Engineer: A phenylalanine on a helix marks this site, in a hydrophobic patch near exposed strand edges. The target is an HTH lysR-type domain-containing protein from Enterocloster bolteae.

Target sequence: MEVEIMDTLSLYYFSELAKDLHITRTANRLFISQQTLSNHIMRLEEYYGVKLLNRKPSLSLTYAGEYVLSFAETMNRENANLMDILADIQKQKRGLILFGASTLRMSASLPDILPEFSSRYPNVEIRITDMNSKRLEQLILSGDLDLAIVISGGEHPSIEEKPLMSDQIYLCAADTLLRKYYGDGTEDLKRKPETWRM

Starting minibinder, 79 residues: MSDDSDSEAFLKAAVRFAAEFLGLSDVVADDDTADEMVDKLAEKSEDSNPGLLAIFLYLIIARLGGDPSSIRVRVRRRR

Predicted complex (target, then binder):
């Protein structure tokens, strides 16, 4: 029995073709030629010994194609899980924090935060990325960020997001602080978050 | 003074938020001070990155002072 090597790239391309069911559109989206995509599908059919696509009257999956698609999707998911695990292993080895921010308020606060953190944890490296929220989302999804602070996010099934803690918990304390700062009419009041007295 | 008590309550809430957001709720106790909570997260961080992230997030919250802006924290959801 000859050992044949399954081409995982062909399975990936097949799973992407199944989304569009259109050879040219899929090839364009993947930045490959139509011929390259078709050759990968043909090799996959040769490997499994069955046709995976009906071409007429339009492109569709065969019954066998549905089973191969299910396998390809499982493979893609498991590889993504493995990449997450491997990324975590690399981070744990160096005490590394990959932090992203998209707000000018964080730019004003970081100079006070970073020295305090670094004096307590001198062996921990913090890498800071200052980009818009859409770019930071891409970096979170790719594992190139551990944590991001943004003004406007959005729901994504692979991202956990919460508003940063509201000052509503301390309204009584905040009211007392506001009277202290605004009640005497002083122009010495600094317009910063501490005005809401913690 | 009462101001010190209010500050401590806010800092404890901030540490608890950071710990909960990063899956470390069981590391901190309600009767801990904020500093004690941070110390416990630091001990946990020797074994994992989430403890370091929780401490860093806590310092951000404490410095912003409960800023009323629509600031959101985001992390990759595990599995």
């Amino acid at each position: 029995m000859e050992v044949e090597i399954m081409d995982t790239l062909s399975l990936y391309y097949f799973s992407e073709l199944a989304k569009d069911l259109h050879i040219t559109r899929t090839a364009n989206r993947l930045f490959i030629s139509q011929q390259t995509l078709s050759n990968h599908i043909m090799r996959l059919e040769e490997y499994y010994g069955v046709k995976l696509l009906n071409r007429k009257p339009s492109l569709s999956l065969t019954y066998a194609g549905e089973y191969v698609l299910s396998f390809a999707e499982t493979m893609n998911r498991e590889n993504a899980n493995l990449m997450d695990i491997l990324a975590d292993i690399q981070k744990q080895k160096r005490g590394l924090i990959l932090f992203g921010a998209s707000t000018l308020r964080m730019s004003a606060s970081l100079p006070d935060i970073l020295p305090e953190f670094s004096s307590r944890y001198p062996n921990v490296e913090i890498r800071i990325t200052d980009m818009n929220s859409k770019r930071l989302e891409q970096l979170i999804l790719s594992g190139d960020l551990d944590l991001a602070i943004v003004i406007s996010g959005g729901e994504h099934p692979s991202i956990e997001e919460k508003p940063l803690m509201s000052d509503q918990i301390y309204l009584c304390a905040a009211d007392t602080l506001l009277r202290k700062y605004y009640g005497d009419g002083t122009e010495d009041l600094k317009r910063k978050p501490e005005t809401w007295r913690m | 003074m009462s101001d010190d008590s209010d500050s401590e309550a806010f800092l404890k809430a901030a540490v608890r938020f950071a710990a909960e957001f990063l899956g470390l709720s069981d590391v901190v106790a309600d009767d801990d001070t904020a500093d004690e909570m941070v110390d416990k997260l630091a001990e946990k961080s020797e074994d994992s990155n989430p403890g370091l992230l929780a401490i860093f997030l806590y310092l951000i919250i404490a410095r912003l002072g409960g800023d009323p802006s629509s600031i959101r924290v985001r992390v990759r959801r595990r599995r």

Analyst: All the structures and binding outcomes we discuss come from computation, and none from measurement. Changed residues are the binder's, and their contact partners are the target's.

Engineer: What does F10I+F17L+V75W+R77F do?

Analyst: On helix 1, F10 has no stable partner and F17 rests on K162 and L164. On the strand, V75 touches L147, and R77 forms a salt bridge with E160. The mutant underperforms badly in silico, with no reliable placement. Tryptophan's bulk or the lost charge could be responsible.

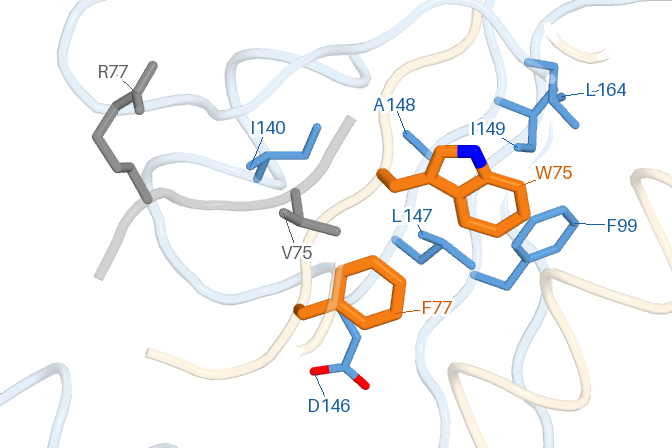
V75W+R77F overlaid on the baseline pose near target L147 and I149, with old side chains gray, new ones orange and target residues blue. In every panel, a dashed line is a polar contact in that particular model; the text counts only contacts that most of the models share.

Engineer: And L52Y+D67H+R74Y+R76Q?

Analyst: L52 on helix 3 touches V124. The others form salt bridges: loop residue D67 with R105, R74 with E137 and E161, and R76 with D84. Computed binding goes down. The binder shifts, Y52 adds Y121 and Q76 meets I140 and L141, but the loss of those bridges probably outweighs the new packing.

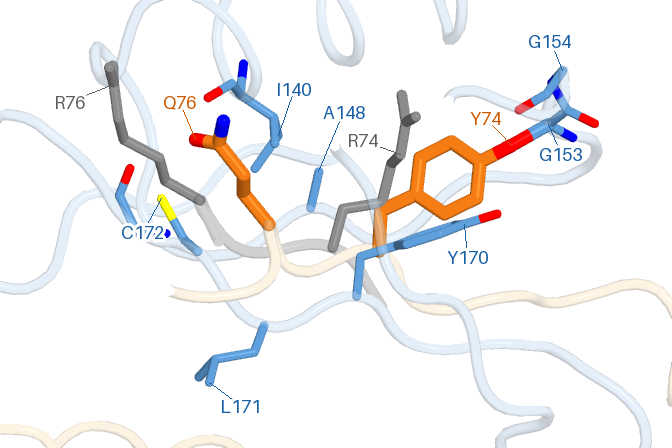
R74Y+R76Q with target I140, A148 and G154.

Engineer: What about V75Y alone?

Analyst: Besides touching L147, V75 pairs with the backbone of E160. This change is predicted to impair binding. Tyrosine reaches C172 through D175, while binder R77 loses hydrogen bonds to P157 and I159. The larger ring seems to displace the strand.

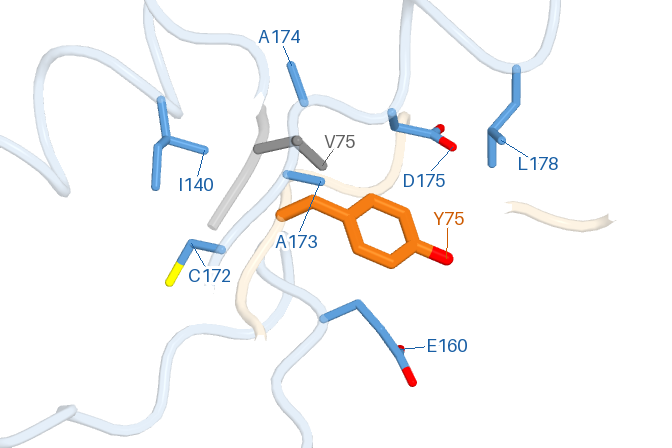
V75Y with target E160 and C172 through D175.

Engineer: How does R76S fare?

Analyst: R76 pairs with D84, and serine is expected to reduce affinity sharply. No dependable pose emerges. The charge may matter, though that bridge alone hardly explains so large a drop.

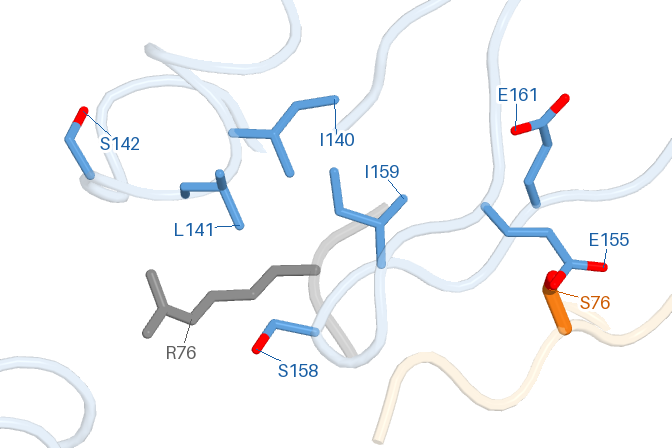
R76S overlaid on the baseline pose near target I140, L141 and S158.

Engineer: And D47K, on helix 2?

Analyst: D47 only grazes Q92. Computed binding stays about level, so the baseline stands. Lysine grazes Q92 too, suggesting that charge matters little this far out.

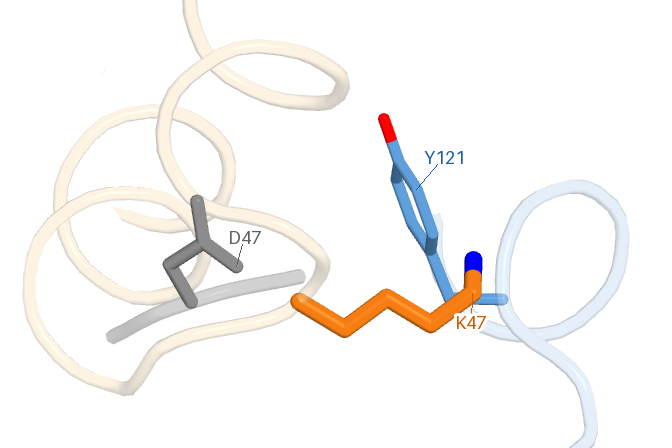
D47K near target Y121, with the old binder overlaid on the new pose.

Engineer: What happens with D4S+L53E+R74V+R77M?

Analyst: D4 has no lasting contact, L53 on helix 3 lies against I97 and D146, and both arginines pair with glutamates. The mutant is expected to hurt binding severely. V74 and M77 keep their backbone pairing but lose the salt bridges, and E53 puts a negative charge beside D146. Lost attraction and added repulsion plausibly combine.

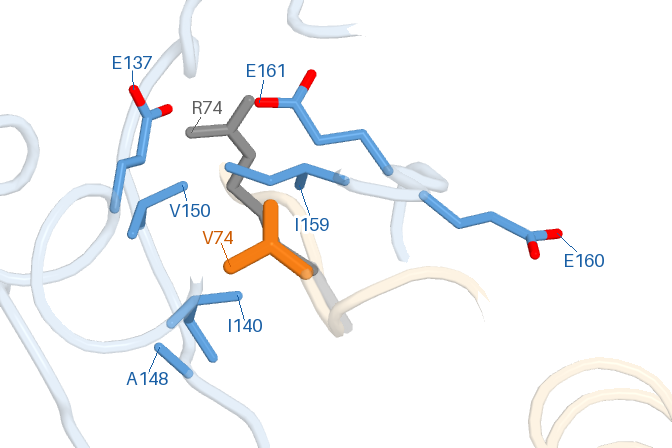
R74V with target E137, V150 and E161.

Engineer: And A13I+F17Y+L53F+A62Y?

Analyst: Neither alanine has a steady partner, while F17 meets K162 and L164, and L53 meets I97 and D146. Computed binding goes down steeply, leaving no trustworthy pose. Every change adds bulk, so crowding is possible, but none can be singled out.

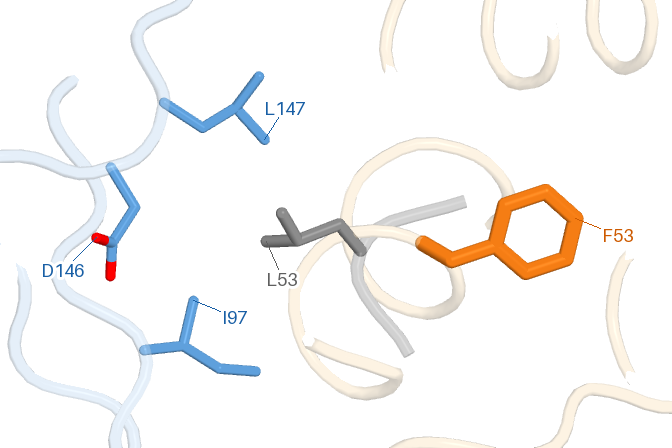
L53F with target I97, D146 and L147.

Engineer: What of I61F+R72L+V75F+R78A?

Analyst: I61 touches L164 and V75 touches L147, while R72 and R78 bridge to E161 and D88. This mutant is predicted to impair binding greatly, and its position is uncertain. The larger rings, the missing charges or both may be the cause.

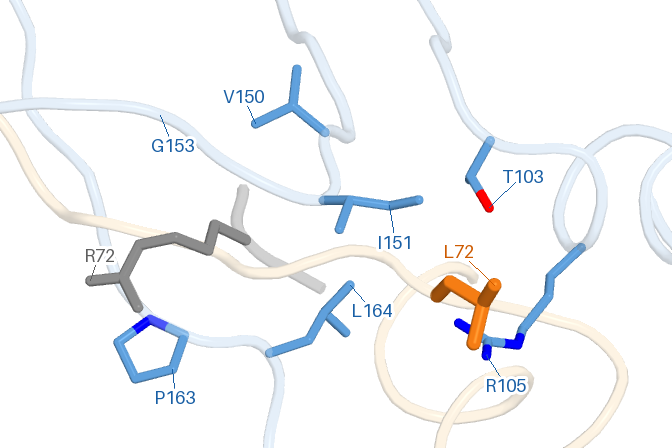
R72L overlaid on the baseline pose near target V150 and P163.

Engineer: And I71L, in the loop before the strand?

Analyst: I71 rests on L164 and pairs with its backbone. Leucine outperforms it in silico and enters the baseline. It keeps those contacts and adds I149 and I151, while binder I60 also reaches I149. Branching farther from the backbone apparently suits this hydrophobic patch.

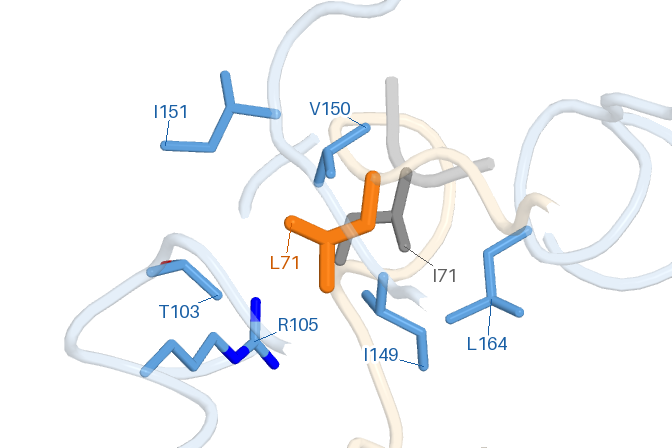
I71L with target I149, I151 and L164.

Engineer: What does D6R+N49R+R72N+R74I do?

Analyst: D6 brushes T176 and R179, and N49 on helix 3 brushes Q92. R72 bridges to E161, and R74 to E137 and E161. The mutant is expected to enhance affinity and becomes the baseline. R6 has no stable partner, N72 meets M165, and R49 bonds to D146 and the L96 backbone, despite the like charge of K91 nearby.

The strand also slides by two residues. I74 takes over the backbone pairing with V150, R76 inherits E137 and E161, and R78 meets D84. Binder F10 gains C172 and A173, though L71 leaves I149 and I151. Having R76 step in probably makes the lost arginines affordable, but no single change can take the credit.

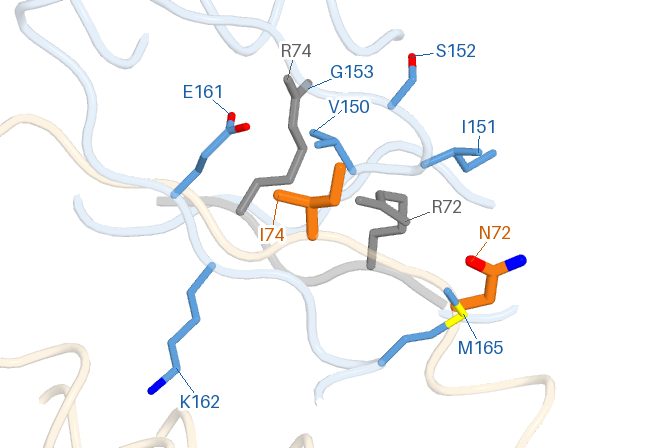
R72N+R74I near target V150, E161 and M165, with the old binder overlaid on the new pose.

Engineer: How about R16Y+F21L+D67S+R76K?

Analyst: R16 skims Q168 and D67 skims R105. F21 covers L147 and E160 through K162, and R76 holds E137 and E161. Computed binding goes down. Y16 makes no steady contact, S67 stays marginal, L21 loses L147 and E161, and K76 sits by D84 as the pose shifts. Leaving the glutamates may be costly, as may losing the ring at 21.

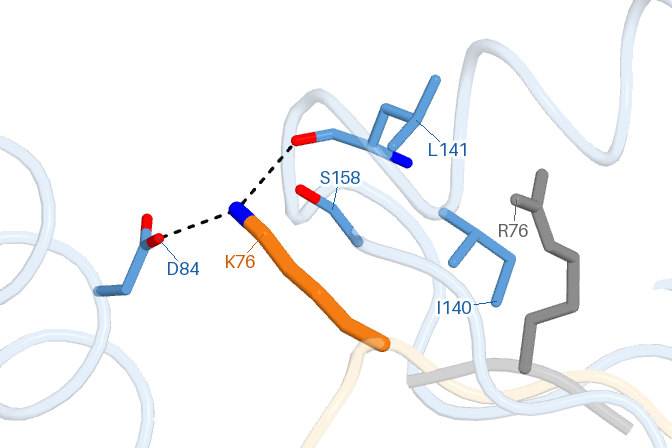
R76K near target D84 and L141, with the old binder overlaid on the new pose.

Engineer: And S69R?

Analyst: S69 sits in a loop without a regular partner. Predicted affinity is essentially unchanged, and the baseline stays. Arginine only skims R105, probably too lightly to matter.

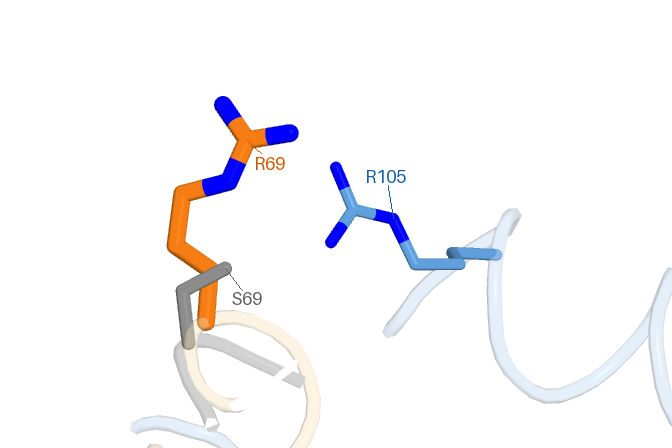
S69R with target R105.

Engineer: What about L59K+L64D+S70D+I74V?

Analyst: On helix 3, L59 lies against E116 and F117, and L64 against M106. S70 hydrogen-bonds to R105, and I74 touches V150, S152 and E161. The mutant underperforms heavily in silico and has no credible pose. Putting charges on the helix's hydrophobic face is a likely cause, though it is not isolated.

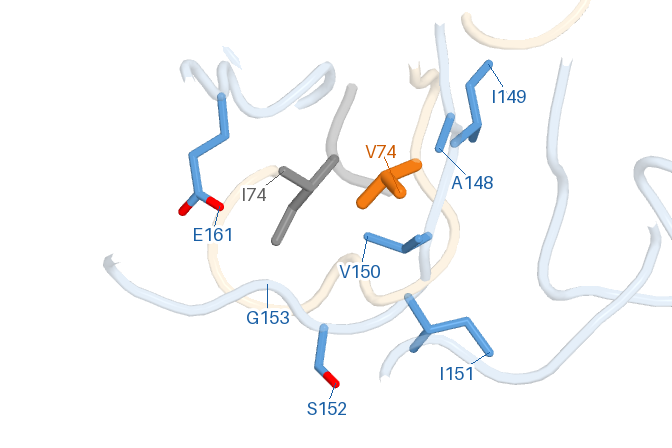
I74V overlaid on the baseline pose near target V150, S152 and E161.

Engineer: And S45A+R49H+P68A+R79N?

Analyst: S45 hydrogen-bonds to Y121, R49 bridges to D146, P68 touches A173 and L177, and R79 bonds to the backbone from P157 to I159. Computed binding hardly moves, so nothing carries forward. In a shifted pose, A45 and H49 make backbone hydrogen bonds to Q92, A68 has only faint contacts, and N79 finds the target's R77 and N81. The gains may offset the losses.

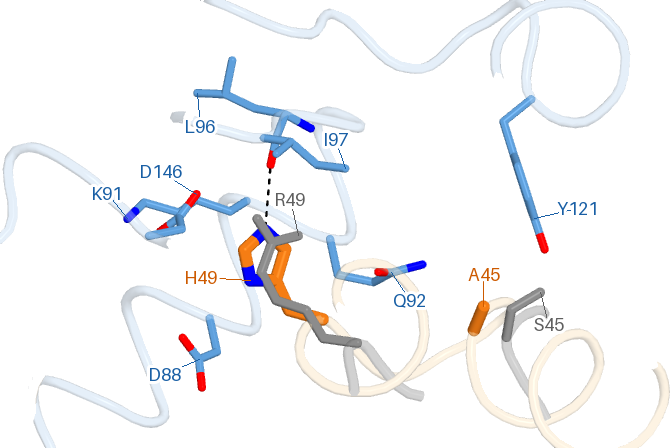
S45A+R49H with target Q92, Y121 and D146.

Engineer: How does A42W+S48Q+L64V+R79N fare?

Analyst: A42 lightly touches Y121, as S48 does Q92. L64 rests on M106, and R79 holds P157 through I159. The combination is expected to hurt. The binder shifts, W42 settles against Y121 and V64 keeps M106, but Q48 and N79 lack partners. Binder S45 loses its bond to Y121, perhaps displaced by tryptophan. R79N is hard to blame alone, since the previous mutant tolerates it.

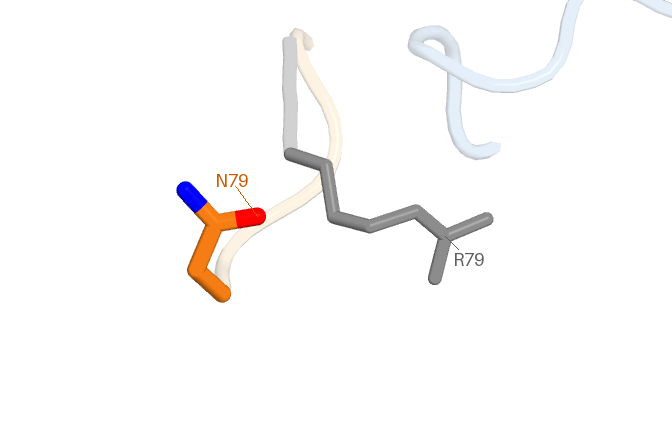
R79N, with the old binder overlaid on the new pose and no target residue close enough to draw.

Engineer: And R49K alone?

Analyst: R49 lies along D88 and K91 and bonds to D146 and the L96 backbone. The two designs perform alike in silico, so arginine stays. Lysine preserves both bonds, which may be enough, although binder S7 loses T176 and R78 loses D84 and L141.

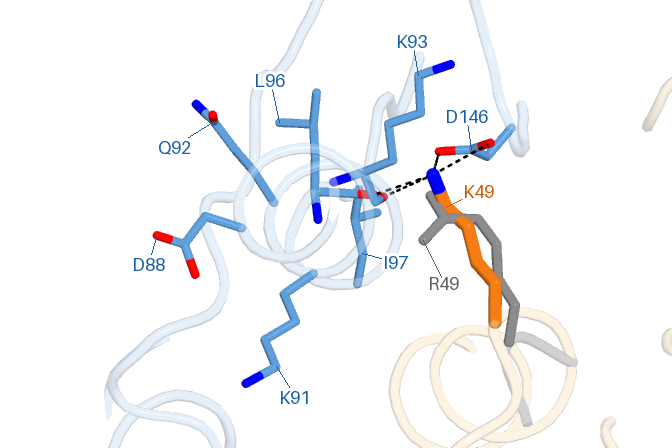
R49K with target K91, L96 and D146.

Engineer: What does F17L+I61V+P68A+R79N do?

Analyst: F17 covers K162 through L164 and I169, and I61 touches L164. P68 meets A173 and L177, and R79 holds P157 through I159. Predicted binding is about the same, and the baseline remains. L17 keeps K162 and L164, V61 loosens, A68 reaches L164, and N79 meets target R77 and N81. As the pose shifts, binder F56, L57 and L71 gain hydrophobic contacts that may compensate.

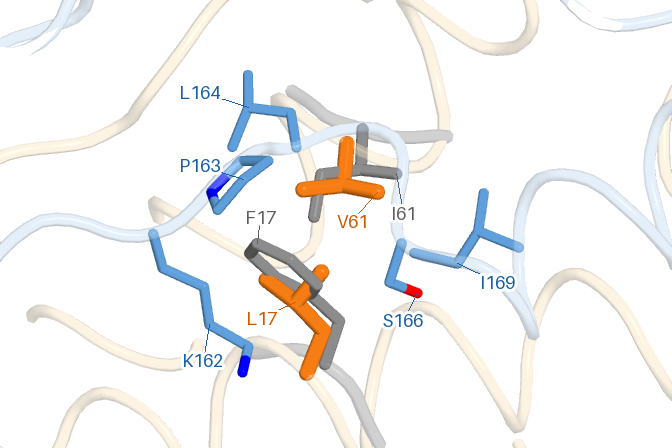
F17L+I61V with target K162, L164 and I169.

Engineer: Which design comes out best?

Analyst: The one carrying D6R+N49R+I71L+R72N+R74I, which is predicted to improve binding greatly over the start.

Final sequence: MSDDSRSEAFLKAAVRFAAEFLGLSDVVADDDTADEMVDKLAEKSEDSRPGLLAIFLYLIIARLGGDPSSLNVIVRRRR

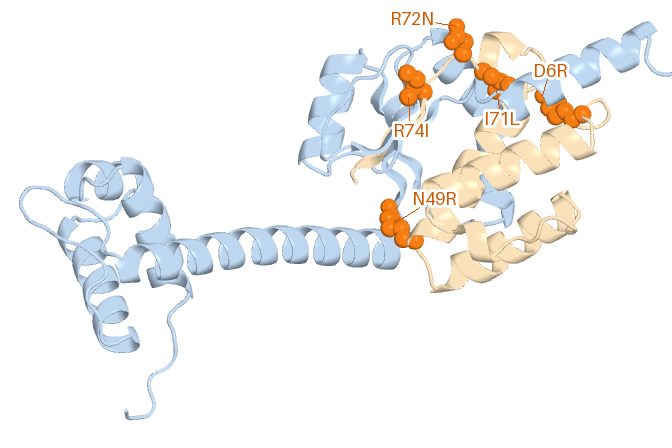
The final complex, with the target pale blue, the binder pale orange and side chains that differ from the start as orange spheres.

Engineer: So what does this target want from a binder?

Analyst: The predictions favor a hydrophobic helix face, with binder L52, L53, I55, F56, L59, I60 and L64 covering target I97, F99, M106, I113, Y121 and that helical phenylalanine, F117. At its edge, arginine or lysine at 49 reaches D146, and histidine is tolerated in combination. Binder F17 and F21 cover the target strand around K162, and leucine is preferred to isoleucine at 71.

They also favor a binder strand that pairs with the target's backbone and presents an arginine to E137 and E161, from position 76 in the final design. Compact hydrophobic residues at 73 to 75 lead into it, and R78 meets D84. Positions 47 and 69 seem permissive.

The models disfavor replacing R76 and, at least before the strand slides, an aromatic ring at 75. Charges at 53, 59 or 64 also look worth avoiding, though that evidence comes only from combined changes.